# A nanobody against the helical face of a BRCT domain-containing protein

A leucine set among lysines and acidic side chains marks this site, offering a greasy foothold on a largely polar, helical surface. The target is a BRCT domain-containing protein from Ignavibacteria, possibly just one domain of it. No affinity was measured: the structures and binding outcomes described here are all predictions.

Target sequence: MFSKIIKISLFLFFAASVTNFAQDKLGNDTVDNLVNKLKQKVLLNDTQVKEVTLILSKYSASEKDEVNNIEKKIKKLLDARQKIKFEIIKKDWLKEVIESLE

Starting nanobody: QVQLQESGGGLVQAGGSLRLSCAASGNIFSDNFPGWYRQAPGKEREFVASILGEDRIYYADSVKGRFTISRDNAKNTVYLQMNSLKPEDTAVYYCAVLVLDDDDDGVIYSYWGQGTQVTVSS

Here is the predicted structure of the unmutated complex.
Amino acid sequence: MFSKIIKISLFLFFAASVTNFAQDKLGNDTVDNLVNKLKQKVLLNDTQVKEVTLILSKYSASEKDEVNNIEKKIKKLLDARQKIKFEIIKKDWLKEVIESLE
Amino acid sequence: QVQLQESGGGLVQAGGSLRLSCAASGNIFSDNFPGWYRQAPGKEREFVASILGEDRIYYADSVKGRFTISRDNAKNTVYLQMNSLKPEDTAVYYCAVLVLDDDDDGVIYSYWGQGTQVTVSS
């Protein structure tokens, strides 16, 4: 049974379709915060900051295996030293990404 | 093949304004991450501005408040309005777009225009 449940409070549902789309995707300030945290932890350069922004902006609750896909896409951007740093922090960072989709 | 063409560069006095345009050969901007970059002689290329979706706009600190990025998806065009220009804004300005290709293991491609010269005289 594949169930993709959009969590909608009665109040947020009344406030409307715009808030439904915001809950299915990360908000702009949330993306910027997550990107900045990753930048500080693995030392992203300016190009990589934009690439991670693009990756997170397309992340939605409707994608299958979305956490694994984000991890794979991020690792493709990183050099060897950044990959080592990412392995140390990735579980906490990815957990924050998932929790931000509430 | 994606093709990007910049226009609107030129010579302008300090304090003046220019508007750059970047036209794409197809609908590549609406779902992707277009932006403007610049390279002054003897320097590395640097980020200027970018726009993602309807409302995610980013600027380099050196241009905030003076430059405005916008786009017209119906025309497949991205703009850079440059006001209060300074001699240090002198550079070749490039349009570029970042494209995430989910079908190719999530590889990010960048496509670049040929550049347009902006010269700001004092």
């Amino acid at each position: 049974m594949f169930s993709k449940i959009i969590k909608i409070s009665l109040f947020l549902f009344f406030a409307a379709s715009v808030t439904n789309f915001a809950q299915d995707k990360l908000g702009n300030d949330t993306v910027d915060n997550l990107v900045n945290k990753l930048k500080q932890k693995v030392l992203l350069n300016d190009t990589q900051v934009k690439e991670v922004t693009l990756i997170l902006s397309k992340y939605s609750a409707s994608e299958k295996d979305e956490v694994n896909n984000i991890e794979k896409k991020i690792k493709k951007l990183l050099d060897a030293r950044q990959k080592i740093k990412f392995e140390i922090i990735k579980k906490d960072w990815l957990k924050e990404v998932i929790e931000s989709l509430e | 093949q994606v093709q990007l063409q910049e226009s609107g560069g030129g010579l302008v006095q300090a304090g003046g304004s220019l508007r750059l345009s970047c036209a794409a050969s197809g609908n590549i901007f609406s779902d992707n991450f277009p932006g403007w970059y610049r390279q002054a002689p003897g320097k590395e290329r640097e980020f200027v501005a970018s726009i993602l979706g309807e409302d995610r706009i980013y600027y380099a600190d050196s241009v905030k408040g003076r430059f405005t990025i916008s786009r017209d998806n119906a025309k497949n065009t991205v703009y850079l309005q440059m006001n209060s220009l300074k001699p240090e804004d002198t550079a070749v300005y490039y349009c570029a777009v970042l494209v995430l290709d989910d079908d190719d293991d999530g590889v990010i491609y960048s496509y670049w225009g040929q550049g347009t010269q902006v010269t700001v005289s004092s």

Numbering runs sequentially along each chain, without an antibody scheme. That leucine, target L54, lay against binder F33 in CDR1, L52 in CDR2 and L100 in CDR3. Target N28 and D32 met CDR2, while target K73 and K76 faced an aspartate-rich stretch of CDR3. All mutations were in the binder, and each trial was compared with the parent sequence, the best design up to that point.

## CDR2, CDR3 and the charged surface

Trial 1, L98Y/D102L/D105S, gave a far poorer predicted binder. In the parent, L98 rested on target K50, D102 formed a salt bridge with target K73, and D105 grazed target K76. Removing acids beside lysines may have hurt, but the variant could not be placed reliably enough to tell.

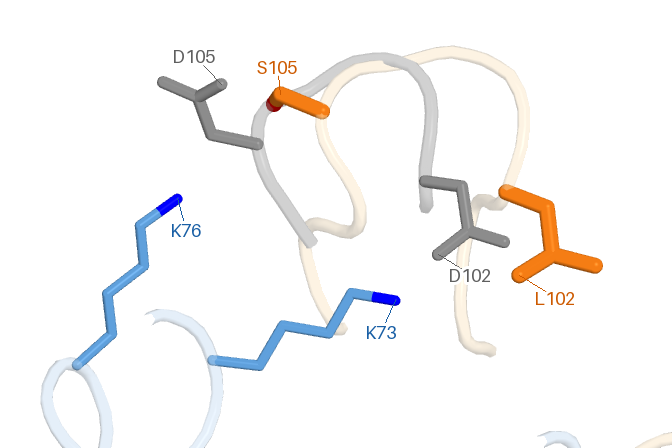
D105S/D102L near target K73 and K76, with old side chains gray, new ones orange and target residues blue. In every panel, a dashed line is a polar contact in that particular model; only those that persist from model to model count as bonds in the text.

In trial 2, D55G/R56F/L100P left predicted affinity about unchanged, and the parent was retained. The pose, however, shifted. The hydrogen bonds from D55 and R56 to target N28 disappeared, and F56 lay against target K41. Position 100 left target L54, I55, K58 and K73 for A80, R81 and I84, so the similar outcome says little about what the original site tolerates.

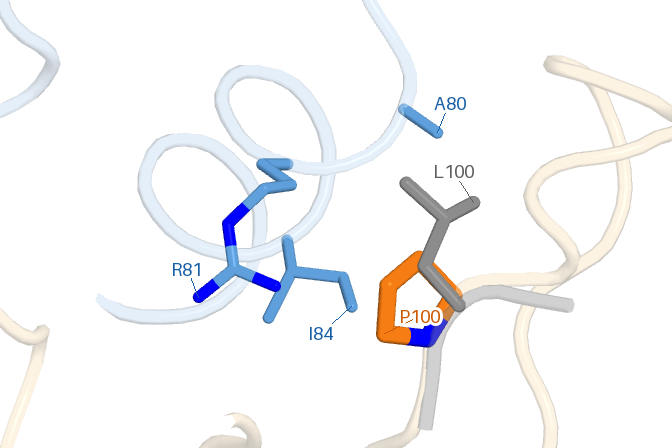
L100P by target A80, R81 and I84, with the old binder laid onto the new pose.

Trial 3 introduced E54N/L98K/V107G, which was computed to be favorable and became the parent sequence. Whereas L98 had leaned on target K50, K98 formed a salt bridge with target E51. Binder N54 made no lasting contact and G107 only brushed target K76, but R56 gained a salt bridge to target D32. Better charge pairing is a plausible explanation, though no mutation was tested alone.

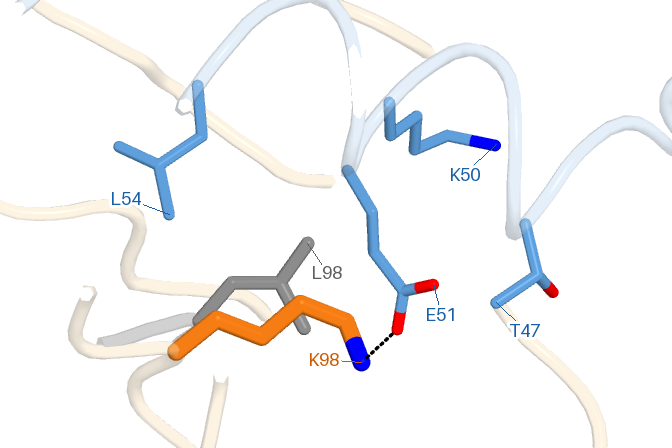
L98K beside target T47, K50, E51 and L54.

With D55T/L100Y, trial 4 was expected to reduce affinity sharply. D55 had hydrogen-bonded to target N28, and L100 had nestled among target L54, I55, K58 and K73. Tyrosine may be too bulky for that niche, although no dependable pose emerged to show it.

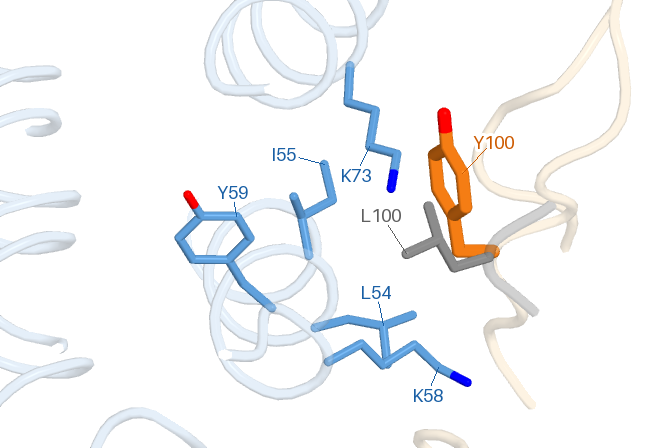
L100Y among target L54, I55, K58, Y59 and K73.

R56N/K98M, in trial 5, was computed to be strongly unfavorable. It removed the positive charges that paired with target D32 and E51, along with the long arginine that reached across target N28, V31 and T53. The resulting complex was uncertain, and the two losses could not be separated.

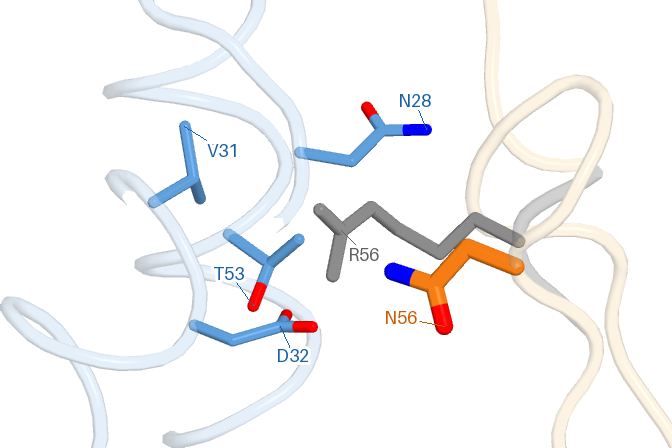
R56N near target N28, V31, D32 and T53, with the variant laid onto the earlier pose.

Trial 6 combined S50E/D102L and produced a much poorer predicted binder. Binder S50 had lightly touched target K50, and D102 now only skimmed target K73. Such faint contacts hardly explain why the variant lacked a convincing pose; crowding by the larger glutamate is one possibility.

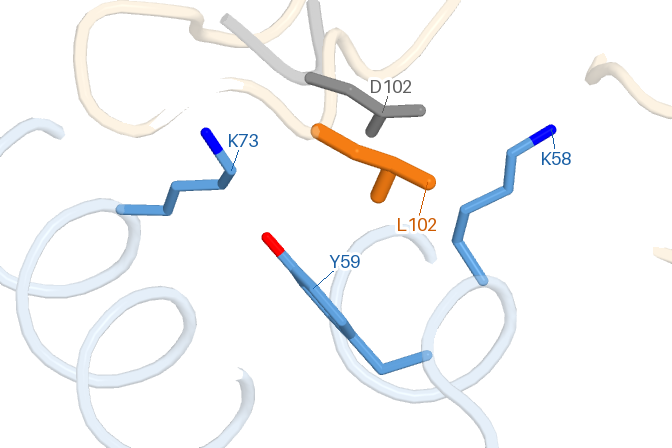
D102L beside target K58, Y59 and K73.

## Around target K50, T53 and L54

F33E/L52S, trial 7, was expected to enhance affinity and was carried forward. Both positions gave up their packing against target L54: E33 kept contact with target K50, while S52 just reached target T53. Meanwhile, binder N32 gained a hydrogen bond to target K58, and binder N54 bonded to target N28 as D55 let go. These polar adjustments may have outweighed the lost hydrophobic contact.

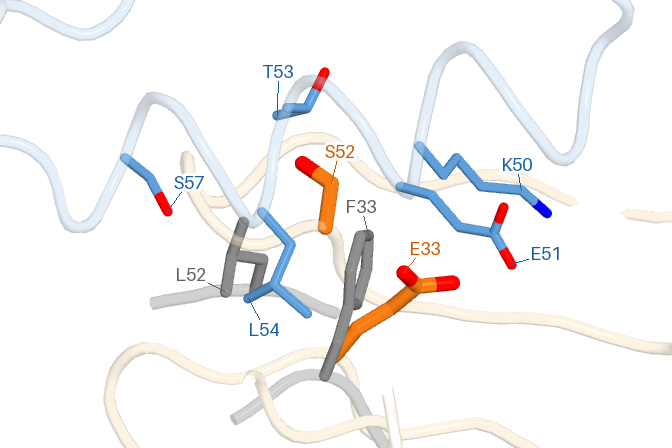
F33E/L52S facing target K50, E51, T53, L54 and S57.

Trial 8, S52L/S110D, was computed to be unfavorable. The restored leucine lay against target T53 and L54, and position 110 stayed off the target. Binder F47 and D55 recovered their contacts, but E33 lost target K50 and binder N54 lost its hydrogen bonds to target N28. Perhaps leucine favored an arrangement that suited E33 poorly.

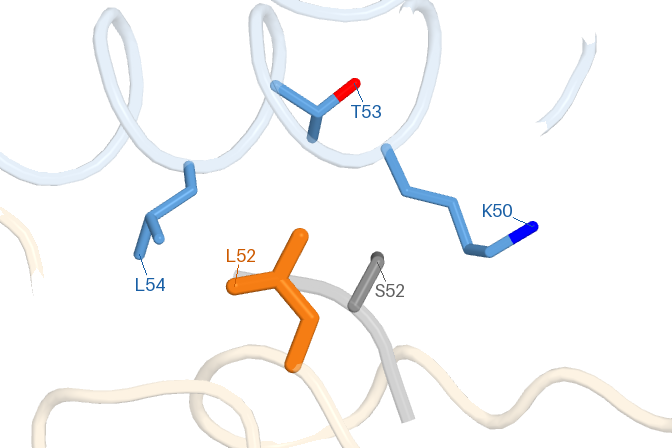
S52L next to target K50, T53 and L54.

A far poorer predicted binder came from S50Y/G53D/N54Q/D103K in trial 9. Binder N54 had hydrogen-bonded to target N28 and D32, and the D103 backbone to target K73. The mutations enlarged CDR2 residues close to the target and put a positive charge near a lysine. Crowding or repulsion could have contributed, but there was no trustworthy pose to inspect.

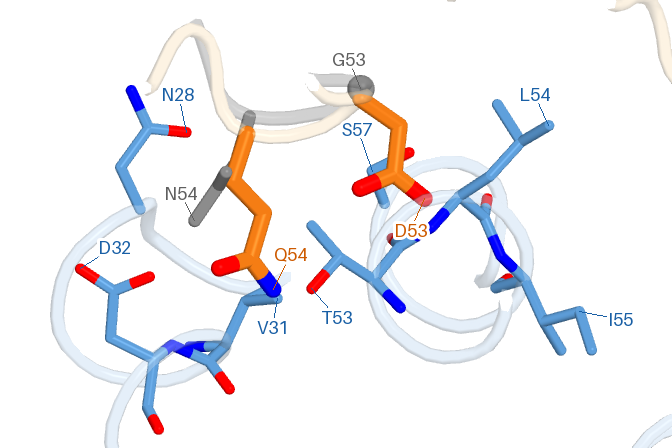
N54Q/G53D near target N28, D32, T53 and L54, with the variant laid onto the earlier pose.

## The flanking loops, from target N28 to K76

Trial 10 made D104E/D105E/G107S/I108L, which was expected to reduce affinity greatly. E105 kept the backbone hydrogen bond to target K76, S107 added a bond to the same lysine, and L108 extended its packing from target E51 and L54 to L77. Against this, E104 drew away from target K72 and K73, and D103 lost its backbone bond to K73. The contacts alone did not account for so large a decline.

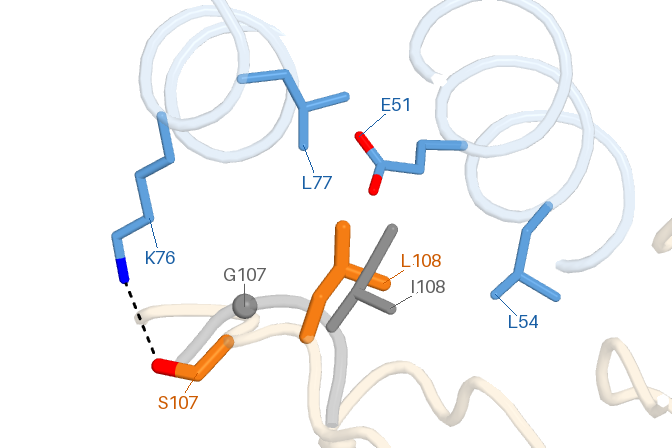
I108L/G107S beside target E51, L54, K76 and L77.

In trial 11, E33F/N54R/D55G/K98P was computed to be highly unfavorable. It replaced binder N54, then bonded to target N28 and D32, and removed the K98 salt bridge to target E51. Proline could also have distorted the base of CDR3, though the binding mode was unresolved.

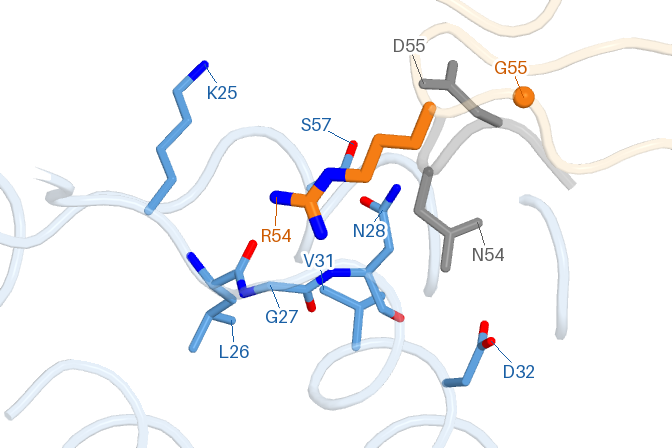
N54R/D55G near target N28, V31, D32 and S57, with the variant laid onto the earlier pose.

E33F/N54G/K98L made trial 12 a much poorer predicted binder, again without a credible pose. The asparagine facing target N28 and the lysine facing target E51 were both gone. Since F33 and L98 had been accommodated in the starting design, their effect probably depended on the surrounding residues.

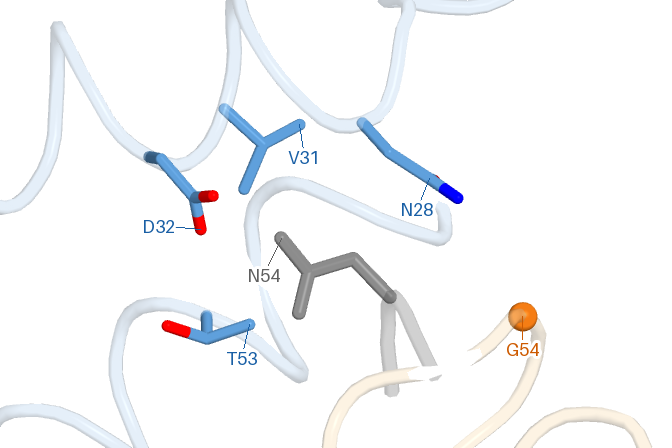
N54G near target N28, V31, D32 and T53, with the variant laid onto the earlier pose.

Trial 13, E33L/S52L/D104N/S110D, yielded a better predicted binder and a new parent sequence. L33 kept the contact with target K50, and L52 covered target T53 and L54. Binder F47 returned to K50, and D55 replaced N54 at target N28, while N104 and D110 made no persistent contact. The variant differed from trial 8 only by E33L/D104N, so that pair reversed the outcome. Leucine may suit the aliphatic stem of target K50 when L52 is present, but a contribution from N104 could not be excluded.

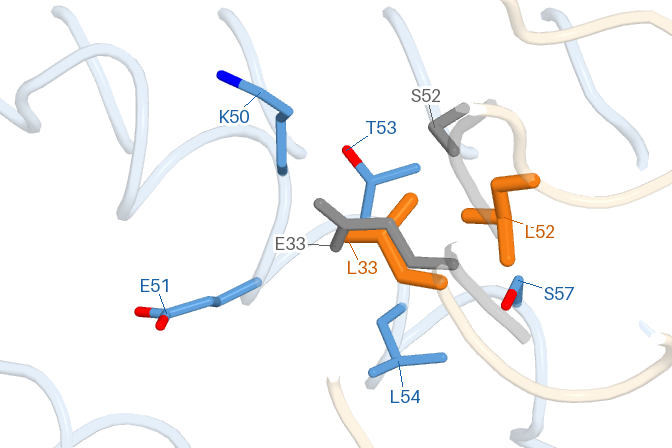
E33L/S52L facing target K50, E51, T53, L54 and S57.

For trial 14, D31P/L33S/L100P/G107V was expected to reduce affinity severely. Binder D31 had made a backbone hydrogen bond to target K58, L33 had rested on target K50, and L100 had filled the niche beside target L54. No pose was well supported; stripping both leucines while constraining the loops with proline may have been too disruptive.

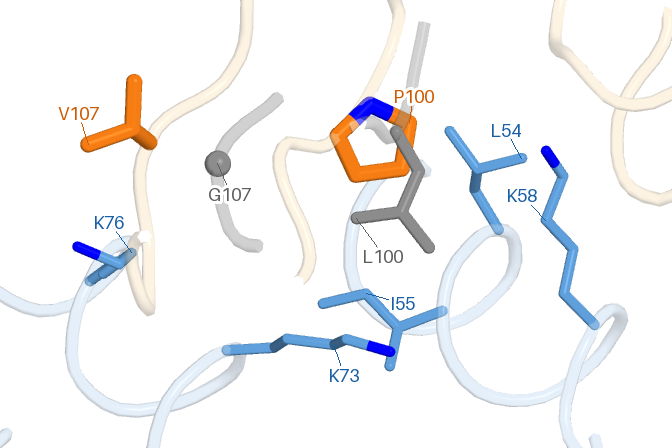
L100P/G107V near target L54, I55, K58, K73 and K76, with the variant laid onto the earlier pose.

Trial 15, D55G/G107V, was computed to be unfavorable. Valine packed against target K76, which glycine had merely brushed, but G55 lost the hydrogen bond to target N28. Although binder N54 picked up N28, R56 lost a bond there, and binder D31 and N32 lost theirs to target K58. The added packing apparently did not compensate.

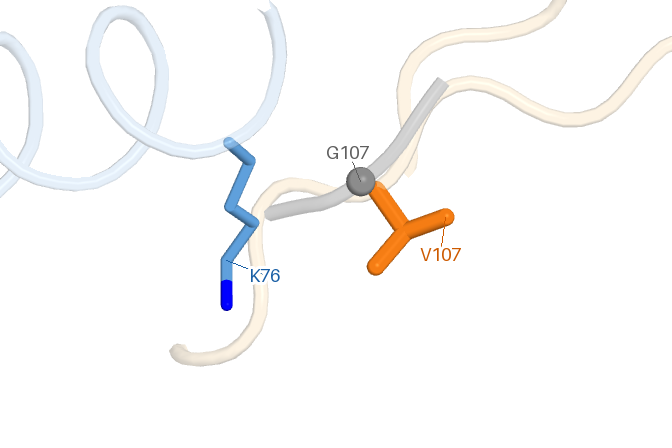
G107V beside target K76.

L52T/R56Y/Y58E gave a far poorer predicted binder in trial 16. T52 lost target L54 and scarcely reached T53. Y56 hydrogen-bonded to target D32 but could not reproduce the arginine's salt bridge, and its bonds to target N28 were gone. E58 only grazed target K50, where tyrosine had packed, so a broad weakening of the CDR2 contacts was the likely cause.

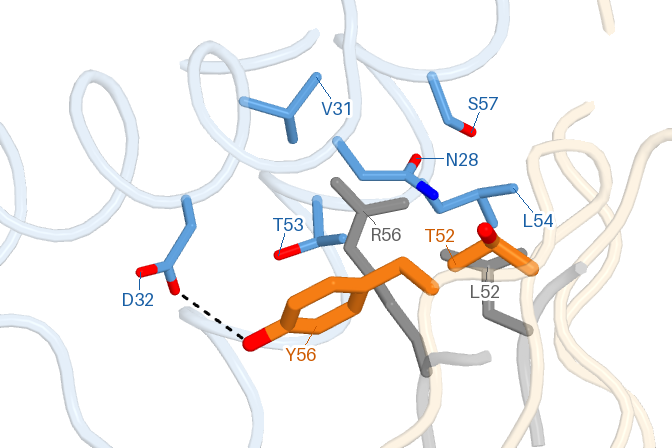
R56Y/L52T near target N28, V31, D32, T53, L54 and S57.

## The interface as a whole

The best design came from trial 13. It was a far better predicted binder than the start, with a confidently modelled interface, and carried F33L/E54N/L98K/D104N/V107G/S110D.

Final nanobody: QVQLQESGGGLVQAGGSLRLSCAASGNIFSDNLPGWYRQAPGKEREFVASILGNDRIYYADSVKGRFTISRDNAKNTVYLQMNSLKPEDTAVYYCAVKVLDDDNDGGIYDYWGQGTQVTVSS

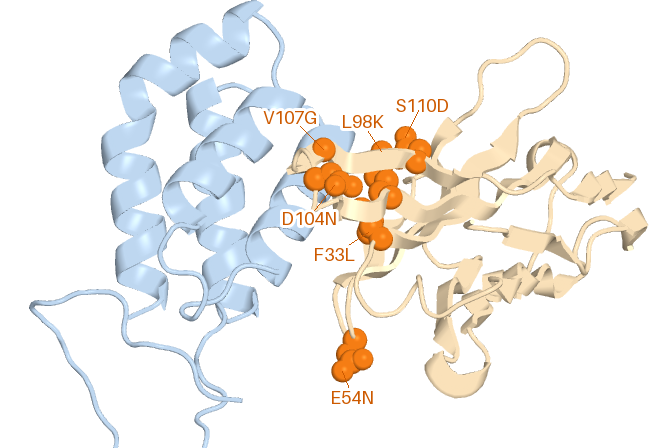
The final complex, with the target pale blue, the binder pale orange and side chains that differ from the start as orange spheres.

The predictions favor moderate-sized aliphatic side chains at the center: binder L52, L100 and I108 over target L54 and I55, with L33, F47 and Y58 against target K50. Around them, they favor matched charges, with binder R56 at target D32, K98 at target E51 and D102 at target K73. Hydrogen bonds complete the rim, from binder D55 and R56 to target N28, and from the binder D31 backbone and N32 to target K58.

They argue against removing the basic residues at binder positions 56 and 98, crowding CDR2, or replacing L100 with tyrosine or proline at this site. Nor do they reward extra contact with target K76 when hydrogen bonds are lost elsewhere. Because every trial combined mutations, these preferences apply most securely to the combinations tried.